# Reading a binder against a RelE/ParE family toxin, one change at a time

The target is a type II toxin-antitoxin system RelE/ParE family toxin.

Target sequence: MFDVITHPDALLELKQLPDELRGRMFRLIERLRMDGNQLKMPHSKVIGGGLFELRIGDKNIARTLYAFEIDQRIYLLHAFVKKTQKTPTGTIEIARKRLKEMNK

Starting binder sequence: MSRRERFREYLRRFRAALRSRKFLLAALIISEFAEKARRSPEGRRDYRRFMREVEREFRRNGHRAFRLQVRLFRERLQ

The two are predicted to dock like this:
């Protein structure tokens, strides 16, 4: 079991998800808290550079970028809706910046 | 639901989330209570009381992850 710590801006982004996607994302985050690094595709995708992505939805796809930390901690960094196959520009950069803020 | 009942319900939910180490849920409960409370002077008093309980848990508990989560939340609100 891991302790999930959420960046303040990611908390706001999670709250602003459409209600159905928000509920599904919170259930998936609970699975991540329980399963940690055992959570695999299709629910978690490796992004690289220490980043991972939680994935939900068929049509209005929601994502949450996260990273593992020492002492069995997980940082939630950036939540967003992906309406197309194309990943919004800068999501990885946002997550990396927030990761640096949380590691200070 | 009365203000007193709302306060007790949110505090109960917050404490349960902490016992289960669900720190995302705990943060959401604080945020929701704050949003509802800011609408009146009475609500703002209730929020101050609620935050005193949050601070008490912060001081009492050795949950490093919870302490980090609260610190991040407070820095954002400055």
């Amino acid at each position: 079991m891991f302790d999930v710590i959420t960046h303040p801006d990611a908390l706001l982004e999670l709250k602003q998800l459409p209600d159905e996607l928000r509920g599904r994302m919170f259930r998936l985050i609970e699975r991540l808290r329980m399963d940690g690094n055992q959570l695999k595709m299709p629910h978690s995708k490796v992004i690289g550079g220490g980043l991972f992505e939680l994935r939900i939805g068929d049509k209005n796809i929601a994502r949450t970028l996260y990273a593992f930390e020492i002492d069995q901690r997980i940082y939630l960094l950036h939540a967003f809706v992906k309406k197309t196959q194309k990943t919004p520009t800068g999501t990885i950069e946002i997550a990396r910046k927030r990761l640096k803020e949380m590691n200070k | 639901m009365s203000r007193r009942e709302r306060f007790r319900e949110y505090l109960r939910r917050f404490r349960a989330a902490l016992r289960s180490r669900k720190f995302l849920l705990a943060a959401l409960i604080i945020s929701e209570f704050a949003e509802k409370a800011r609408r009146s002077p009475e609500g703002r008093r209730d929020y101050r009381r609620f935050m005193r309980e949050v601070e008490r848990e912060f001081r009492r508990n050795g949950h490093r992850a919870f302490r980090l989560q609260v610190r991040l939340f407070r820095e954002r609100l400055q």

The structures here are computed models, and every change in binding is likewise a prediction, not a measurement.

## Lys22 to aspartate, Ala65 to methionine

In the starting binder, Lys22 sits in a loop near the target's Arg33, a like charge, while Ala65 on helix 4 packs against the target's Asp3 and Ile5. Is putting aspartate at 22 and methionine at 65 deleterious to binding of the target?

No, it is predicted to be neutral, so the parent stays as it was. Asp22 escapes Arg33 but now lies near the target's Glu30, another like charge, which may be why nothing is gained. Met65 still packs on Ile5.

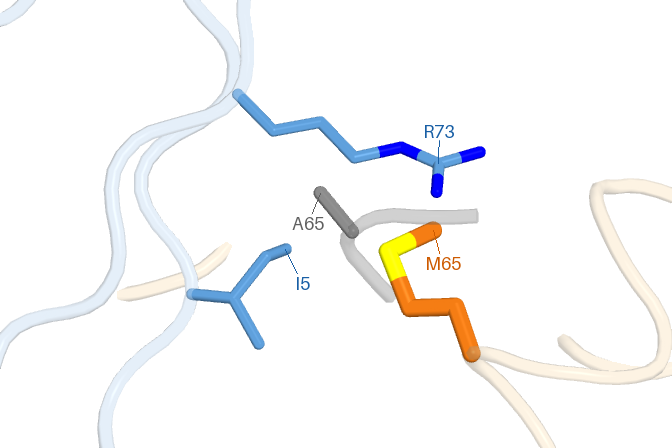
Methionine in place of Ala65, with the old side chain in gray, the new one in orange and the target's Ile5 and Arg73 in blue; the old binder is laid onto the new pose. Only one of the repeated predictions is pictured each time, with dashes for its possible hydrogen bonds; the text counts only contacts that most of the models share.

## Leu24 to methionine, Arg76 to histidine

Leu24, on helix 2, packs on the target's Thr6, Phe26 and Ile29. Arg76, on helix 4, packs on Pro8 and forms a salt bridge with Asp9. If we introduced methionine at 24 and histidine at 76, should we expect the binder to improve?

No, no meaningful change is expected, and the parent is kept. Met24 still packs on Phe26 and Ile29, and His76 keeps Pro8 and a hydrogen bond to Asp9. Both replacements probably preserve enough of the original character.

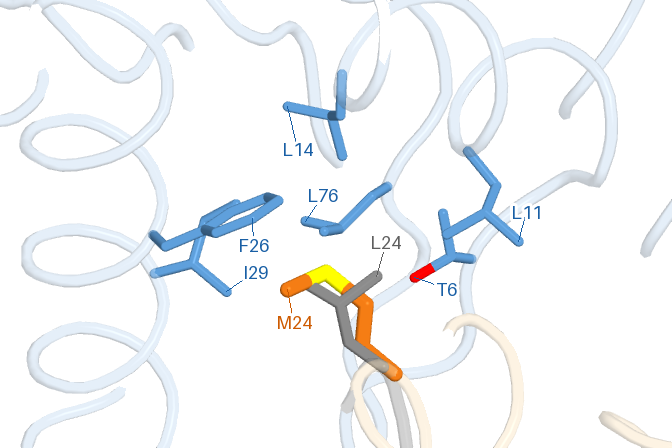
Methionine in place of Leu24, near the target's Thr6, Leu11, Leu14, Phe26, Ile29 and Leu76.

## Leu28 to glutamate, Arg64 to proline, Arg76 to isoleucine

Leu28 packs on the target's Leu11, Lys15 and Phe26. Arg64 lies near Arg73, a like charge, and Arg76 holds Pro8 and Asp9. How is the thermodynamic favourability of binding affected by glutamate at 28, proline at 64 and isoleucine at 76?

It is predicted to go down, by a large margin, and the parent stands. The model no longer places the binder with confidence, so there are no new contacts to read. A charge at 28 probably suits Leu11 and Phe26 poorly, but the three mutations cannot be separated.

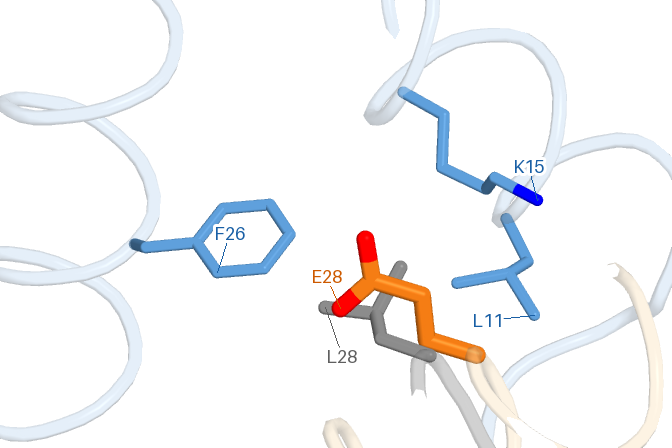
Glutamate in place of Leu28, beside the target's Leu11, Lys15 and Phe26.

## Arg21 to tyrosine, Ala27 to valine, Phe73 to tyrosine

Arg21, in the loop before helix 2, forms a salt bridge with the target's Asp3. Ala27 only grazes Leu11, and Phe73 on helix 4 packs on that same leucine. Would tyrosine at 21, valine at 27 and tyrosine at 73 disrupt binding to the target?

Yes, binding is predicted to be badly disrupted, and the parent remains. Again the pose is too uncertain to interpret. Losing the positive charge that faced Asp3 may contribute, though nothing here isolates it.

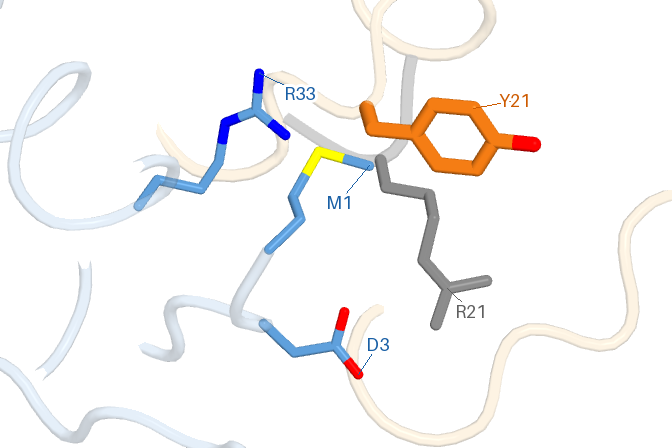
Tyrosine in place of Arg21, near the target's Met1, Asp3 and Arg33.

## Arg21 to histidine, Phe23 to glutamate, Arg76 to asparagine

Arg21 pairs with Asp3, Phe23 packs on the same aspartate, and Arg76 pairs with Asp9. Is the binding of the binder to the target lower or higher after histidine goes in at 21, glutamate at 23 and asparagine at 76?

Much lower, by prediction, so the parent is unchanged. No trustworthy pose emerges. The set removes positive charge and adds negative charge near an acidic part of the target, a likely problem, but the blame cannot be divided.

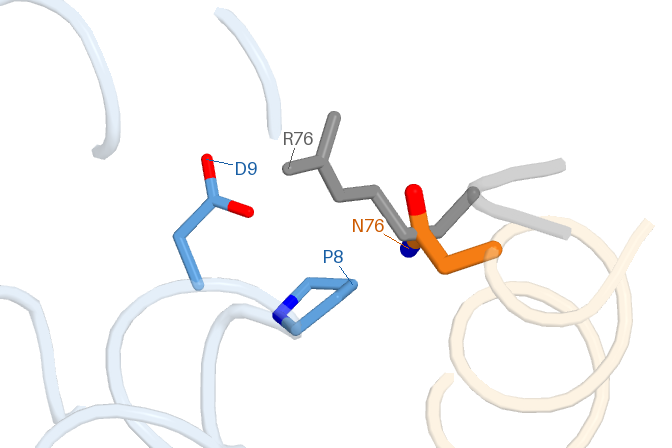
Asparagine in place of Arg76, near the target's Pro8 and Asp9.

## Leu24 to tryptophan, Arg64 to glutamine

Leu24 packs on Thr6, Phe26 and Ile29; Arg64 sits near the like-charged Arg73. Is tryptophan at 24 with glutamine at 64 deleterious to binding of the target?

No, the predicted effect is neutral, and the parent carries on. Trp24 packs on Val4, Phe26 and Ile29, while Gln64 hydrogen-bonds to Arg73. This greasy patch seems able to accept a larger nonpolar side chain.

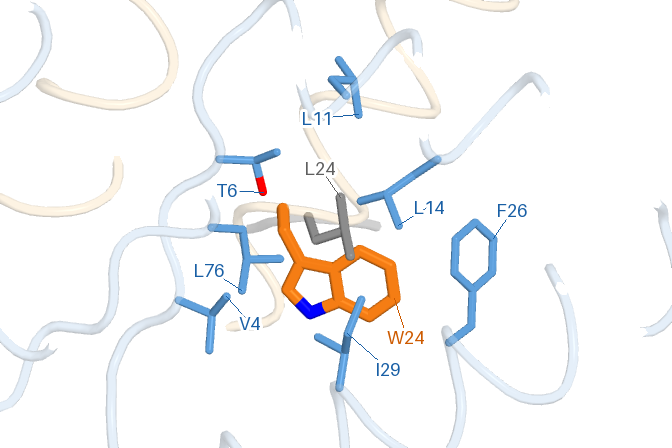
Tryptophan in place of Leu24, among the target's Val4, Thr6, Leu11, Leu14, Phe26, Ile29 and Leu76.

## Lys22 to arginine, Ala65 to glutamine

Lys22 lies near Arg33, and Ala65 packs on Asp3 and Ile5. If we introduced arginine at 22 and glutamine at 65, should we expect the binder to improve?

No, no meaningful change is expected; the parent holds. Arg22 gains a salt bridge with the target's Glu30 but stays close to Arg33. Gln65 packs on Ile5 and Arg73 and hydrogen-bonds to Arg73, while Leu68 loses Tyr75. The gains and losses may roughly cancel.

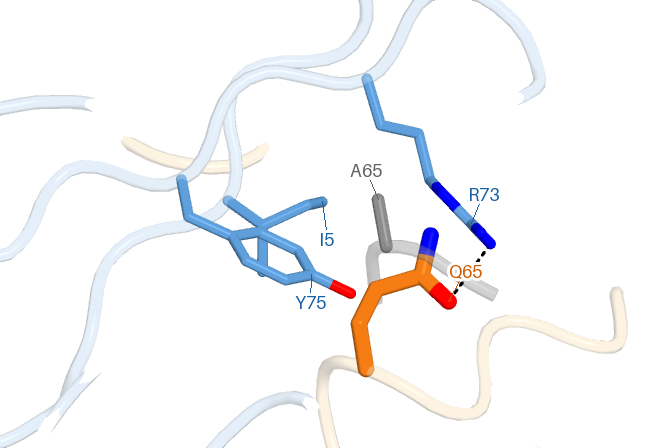
Glutamine in place of Ala65, near the target's Ile5, Arg73 and Tyr75, with the old binder laid onto the new pose.

## Ala27 to glutamine, Glu32 to aspartate

Both residues are on helix 2. Ala27 just grazes Leu11, and Glu32 has no steady contact with the target. How is the thermodynamic favourability of binding affected by glutamine at 27 and aspartate at 32?

It is predicted to go up, and both mutations are carried into the new parent. Gln27 packs on Thr6 and Leu11, and its side chain hydrogen-bonds to the backbone of Thr6. That added reach and polarity is a plausible source of the gain, though Asp32, still without a steady contact, came along too.

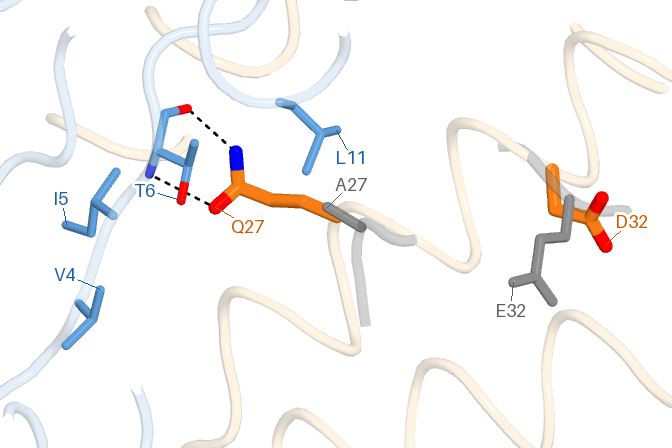
Glutamine in place of Ala27 and aspartate in place of Glu32, with the target's Val4, Ile5, Thr6 and Leu11.

## Phe66 to tyrosine, Gln69 to valine

In the new parent, Phe66 packs on the target's Ile5 and Gln69 packs on Pro8, both from helix 4. Would tyrosine at 66 and valine at 69 disrupt binding to the target?

No, binding looks undisturbed in the prediction, and the parent is retained. Tyr66 still packs on Ile5. Val69 makes only slight contact with Thr6 and Pro8, but Arg76 now packs on Pro8, which may compensate.

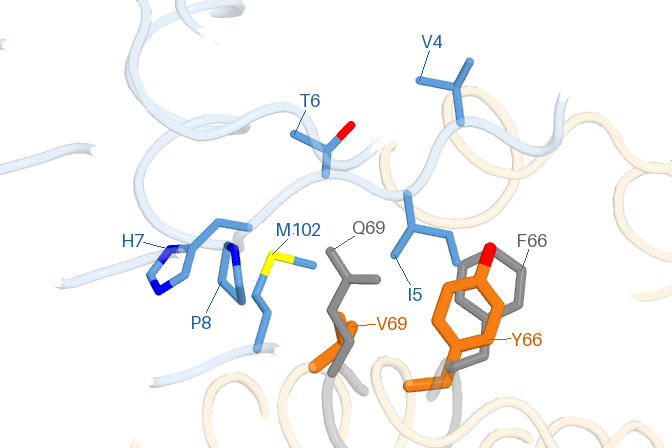
Tyrosine in place of Phe66 and valine in place of Gln69, near the target's Val4, Ile5, Thr6, His7, Pro8 and Met102.

## Arg13 to alanine, Ser40 to threonine

Arg13 is on helix 1 and Ser40 in a loop; neither has a steady contact with the target. Is the binding of the binder to the target lower or higher after alanine at 13 and threonine at 40?

Neither; it is predicted to be essentially the same, and the parent does not change. The new residues make no steady contact either, which fits the flat result.

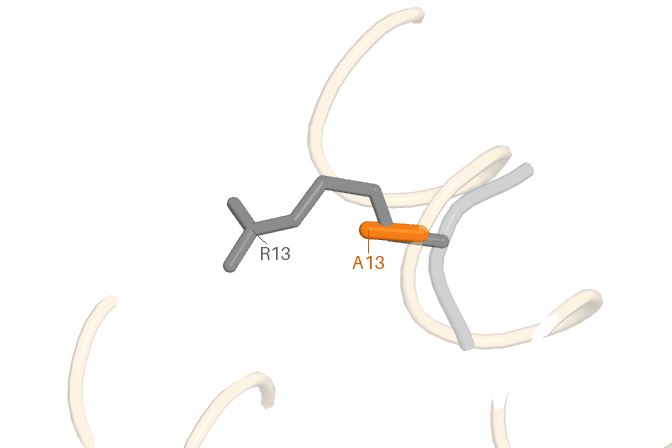
Alanine in place of Arg13, with no target residue close enough to be drawn.

## Ala65 to glutamine, Phe66 to tyrosine

In this parent Ala65 only brushes the target's Tyr75, while Phe66 packs on Ile5. Is changing these neighbours to glutamine and tyrosine deleterious to binding of the target?

Yes, strongly deleterious by prediction, and the parent survives. Gln65 makes only marginal contact with Asp3, Ile5 and Arg73, Tyr66 still packs on Ile5, and Gln69 loses Pro8. These modest shifts don't explain so large a drop.

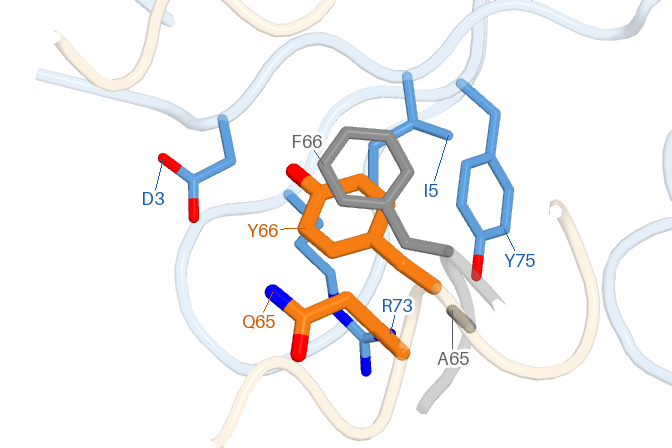
Glutamine in place of Ala65 and tyrosine in place of Phe66, near the target's Asp3, Ile5, Arg73 and Tyr75.

## Ala34 to tyrosine, Phe66 to tyrosine

Ala34, on helix 2, has no steady contact with the target; Phe66 packs on Ile5. If we introduced tyrosine at both positions, should we expect the binder to improve?

No, no meaningful change is expected, and the parent stays. The pose shifts: Tyr66 loses its steady contact, as do Arg21 and Phe23 with Asp3, while Gln27 gains hydrogen bonds to Thr6 and the backbone of Val4. New polar contacts may offset those lost.

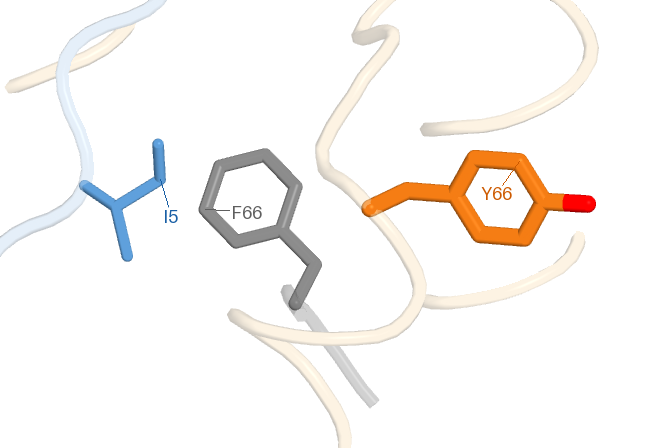
Tyrosine in place of Phe66, with the target's Ile5.

## Ala65 to glutamine, Leu68 to valine

Ala65 brushes Tyr75, and Leu68, one turn along helix 4, has no steady contact in this parent. How is the thermodynamic favourability of binding affected by glutamine at 65 and valine at 68?

It is predicted to go up, and both mutations join the parent. Gln65 now hydrogen-bonds to Asp3 and packs on Asp3, Ile5 and Arg73; Val68 packs on Tyr75 and Met102. Arg21 and Phe23 give up Asp3, so Gln65's polar side chain may be taking over there. The pair shares the credit.

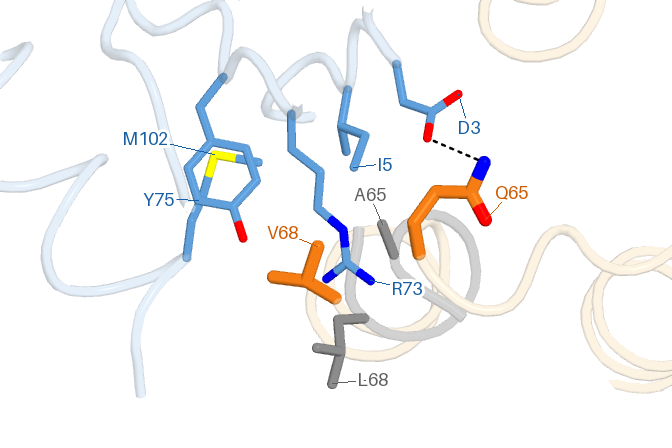
Glutamine in place of Ala65 and valine in place of Leu68, near the target's Asp3, Ile5, Arg73, Tyr75 and Met102, with the old binder laid onto the new pose.

## Gln65 to asparagine, Gln69 to tyrosine, Glu75 to aspartate

Gln65 now holds Asp3, Ile5 and Arg73. Gln69's side chain hydrogen-bonds to the backbone of Thr6, and Glu75 has no steady contact. Would asparagine at 65, tyrosine at 69 and aspartate at 75 disrupt binding to the target?

Yes, a large disruption is predicted, and the parent is kept. Asn65 reaches only Arg73, and Tyr69 packs on Ile5 without the hydrogen bond to Thr6. Asparagine's shorter side chain may be part of the trouble, but the mutations came together.

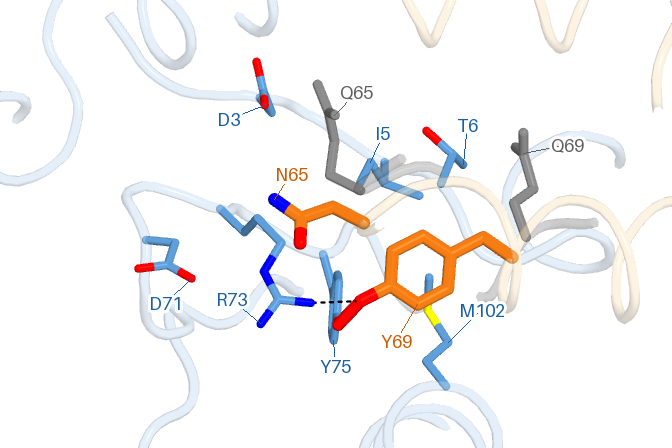
Asparagine in place of Gln65 and tyrosine in place of Gln69, near the target's Asp3, Ile5, Thr6, Asp71, Arg73, Tyr75 and Met102.

## Phe66 to isoleucine, Glu75 to aspartate

Phe66 packs on the target's Ile5, and Glu75 has no steady contact. Is the binding of the binder to the target lower or higher after isoleucine at 66 and aspartate at 75?

Much lower, by prediction; the parent is untouched. Ile66 has no steady contact, and Gln27 loses its hydrogen bonds to Val4 and Thr6. Losing the larger aromatic side chain at 66 is a likely factor, with aspartate's share unknown.

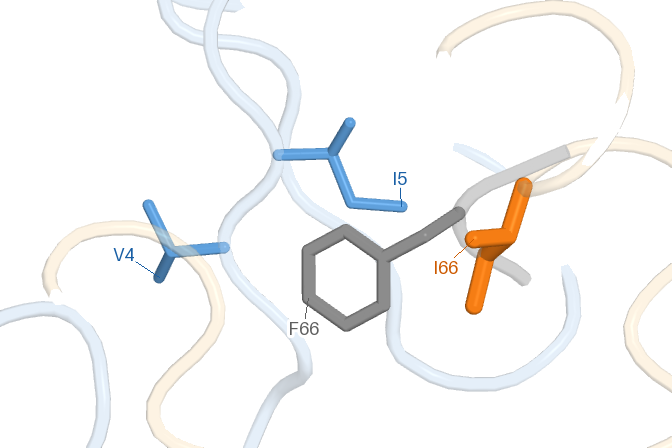
Isoleucine in place of Phe66, near the target's Val4 and Ile5.

## Ala34 to tyrosine, Met51 to leucine, Phe66 to tyrosine

Ala34 and Met51, the latter on helix 3, have no steady contact with the target; Phe66 packs on Ile5. Is this trio of mutations deleterious to binding of the target?

No, it is predicted to be advantageous, and all three enter the parent. Tyr66 packs on Asp3, Val4 and Ile5, and its side chain hydrogen-bonds to the backbone of Val4. An aromatic ring with a polar group plausibly suits this spot, but Tyr34 and Leu51, which touch nothing steadily, may matter too.

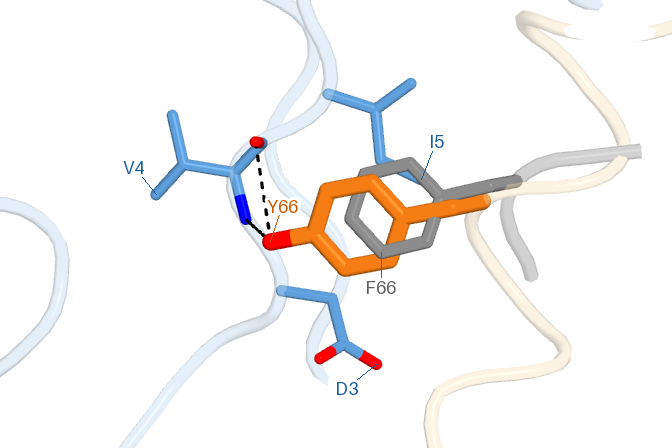
Tyrosine in place of Phe66, near the target's Asp3, Val4 and Ile5.

## Phe23 to leucine, Glu35 to arginine, Tyr66 to glutamate

Phe23 now packs on the target's Arg33, Glu35 packs on Leu12, and Tyr66 holds Asp3, Val4 and Ile5. If we introduced leucine at 23, arginine at 35 and glutamate at 66, should we expect the binder to improve?

No, expect a steep decline; the parent stands. Leu23 barely meets Asp3 and Val4, Arg35 lies near the like-charged Lys15, and Glu66 near the like-charged Asp3. Repulsion probably contributes, in unknown proportions.

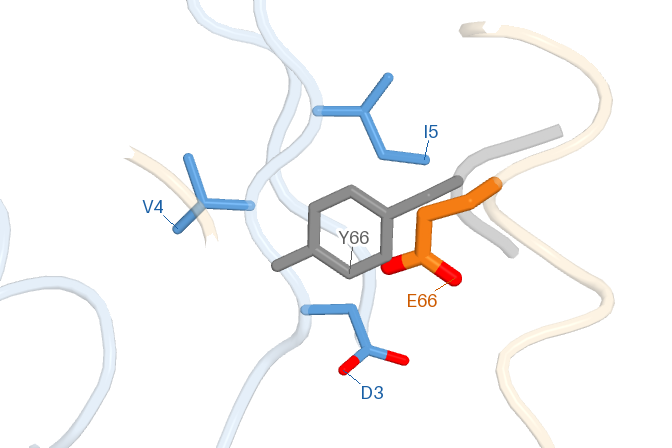
Glutamate in place of Tyr66, near the target's Asp3, Val4 and Ile5.

## Glu35 to arginine, Arg76 to alanine

Glu35 packs on Leu12, and Arg76 packs on Pro8 and pairs with Asp9. How is the thermodynamic favourability of binding affected by arginine at 35 and alanine at 76?

It is predicted to go down, plainly though less drastically than in the previous design, and the parent is not replaced. Arg35 again sits near Lys15, and Ala76 has no steady contact. Alanine cannot form the lost salt bridge, a probable but not isolated cause.

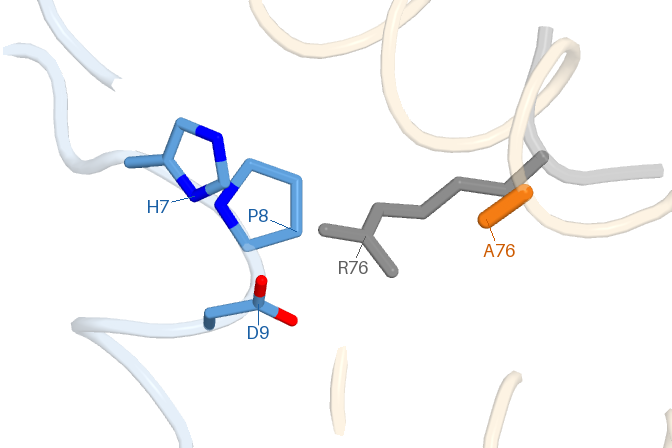
Alanine in place of Arg76, near the target's His7, Pro8 and Asp9.

## The final design

The best design is therefore the parent that entered the last two comparisons. It carries Gln27, Asp32, Tyr34, Leu51, Gln65, Tyr66 and Val68, and is predicted to bind far better than the start.

Final binder sequence: MSRRERFREYLRRFRAALRSRKFLLAQLIISDFYEKARRSPEGRRDYRRFLREVEREFRRNGHRQYRVQVRLFRERLQ

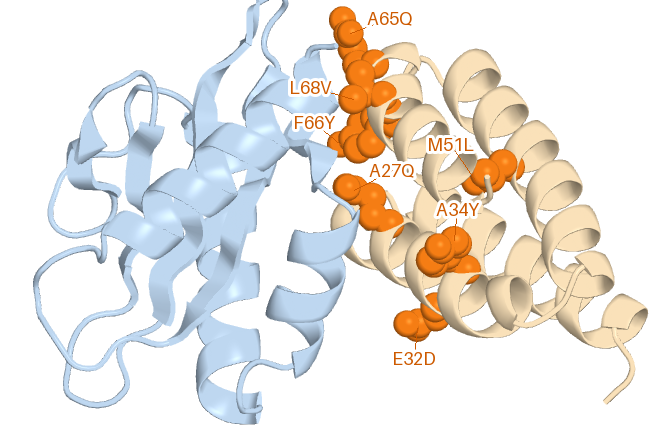
The whole final complex, with the target in pale blue, the binder in pale orange and the side chains that differ from the start as orange spheres.

## What this target wants from a binder

The predictions favor a two-helix interface, with helices 2 and 4 of the binder doing most of the work. On helix 2, position 24 wants a sizeable nonpolar side chain against the target's Phe26 and Ile29: leucine, methionine and tryptophan all seem acceptable. Leu28 also belongs in nonpolar surroundings, and glutamate there appeared only in a failing set. Position 27 favors glutamine, which can hydrogen-bond around Val4 and Thr6.

On helix 4, position 65 favors glutamine, but only in the right company: its predicted effect ranged from neutral to strongly harmful to helpful as its partners changed. Position 66 favors an aromatic side chain. Tyrosine did best alongside Gln65 and Val68, yet was neutral or part of a loss elsewhere; isoleucine and glutamate came only with large losses. Position 76 favors a side chain that can keep Pro8 and a polar link to Asp9, as arginine does and histidine can.

Charge deserves care. The predictions argue against adding negative charge near the target's Asp3 or positive charge near its Lys15, though every such mutation arrived with others. Positions far from the target, such as 13 and 40, offer little. Above all, a mutation is best judged together with its neighbours, since the same one can fare differently in a new parent.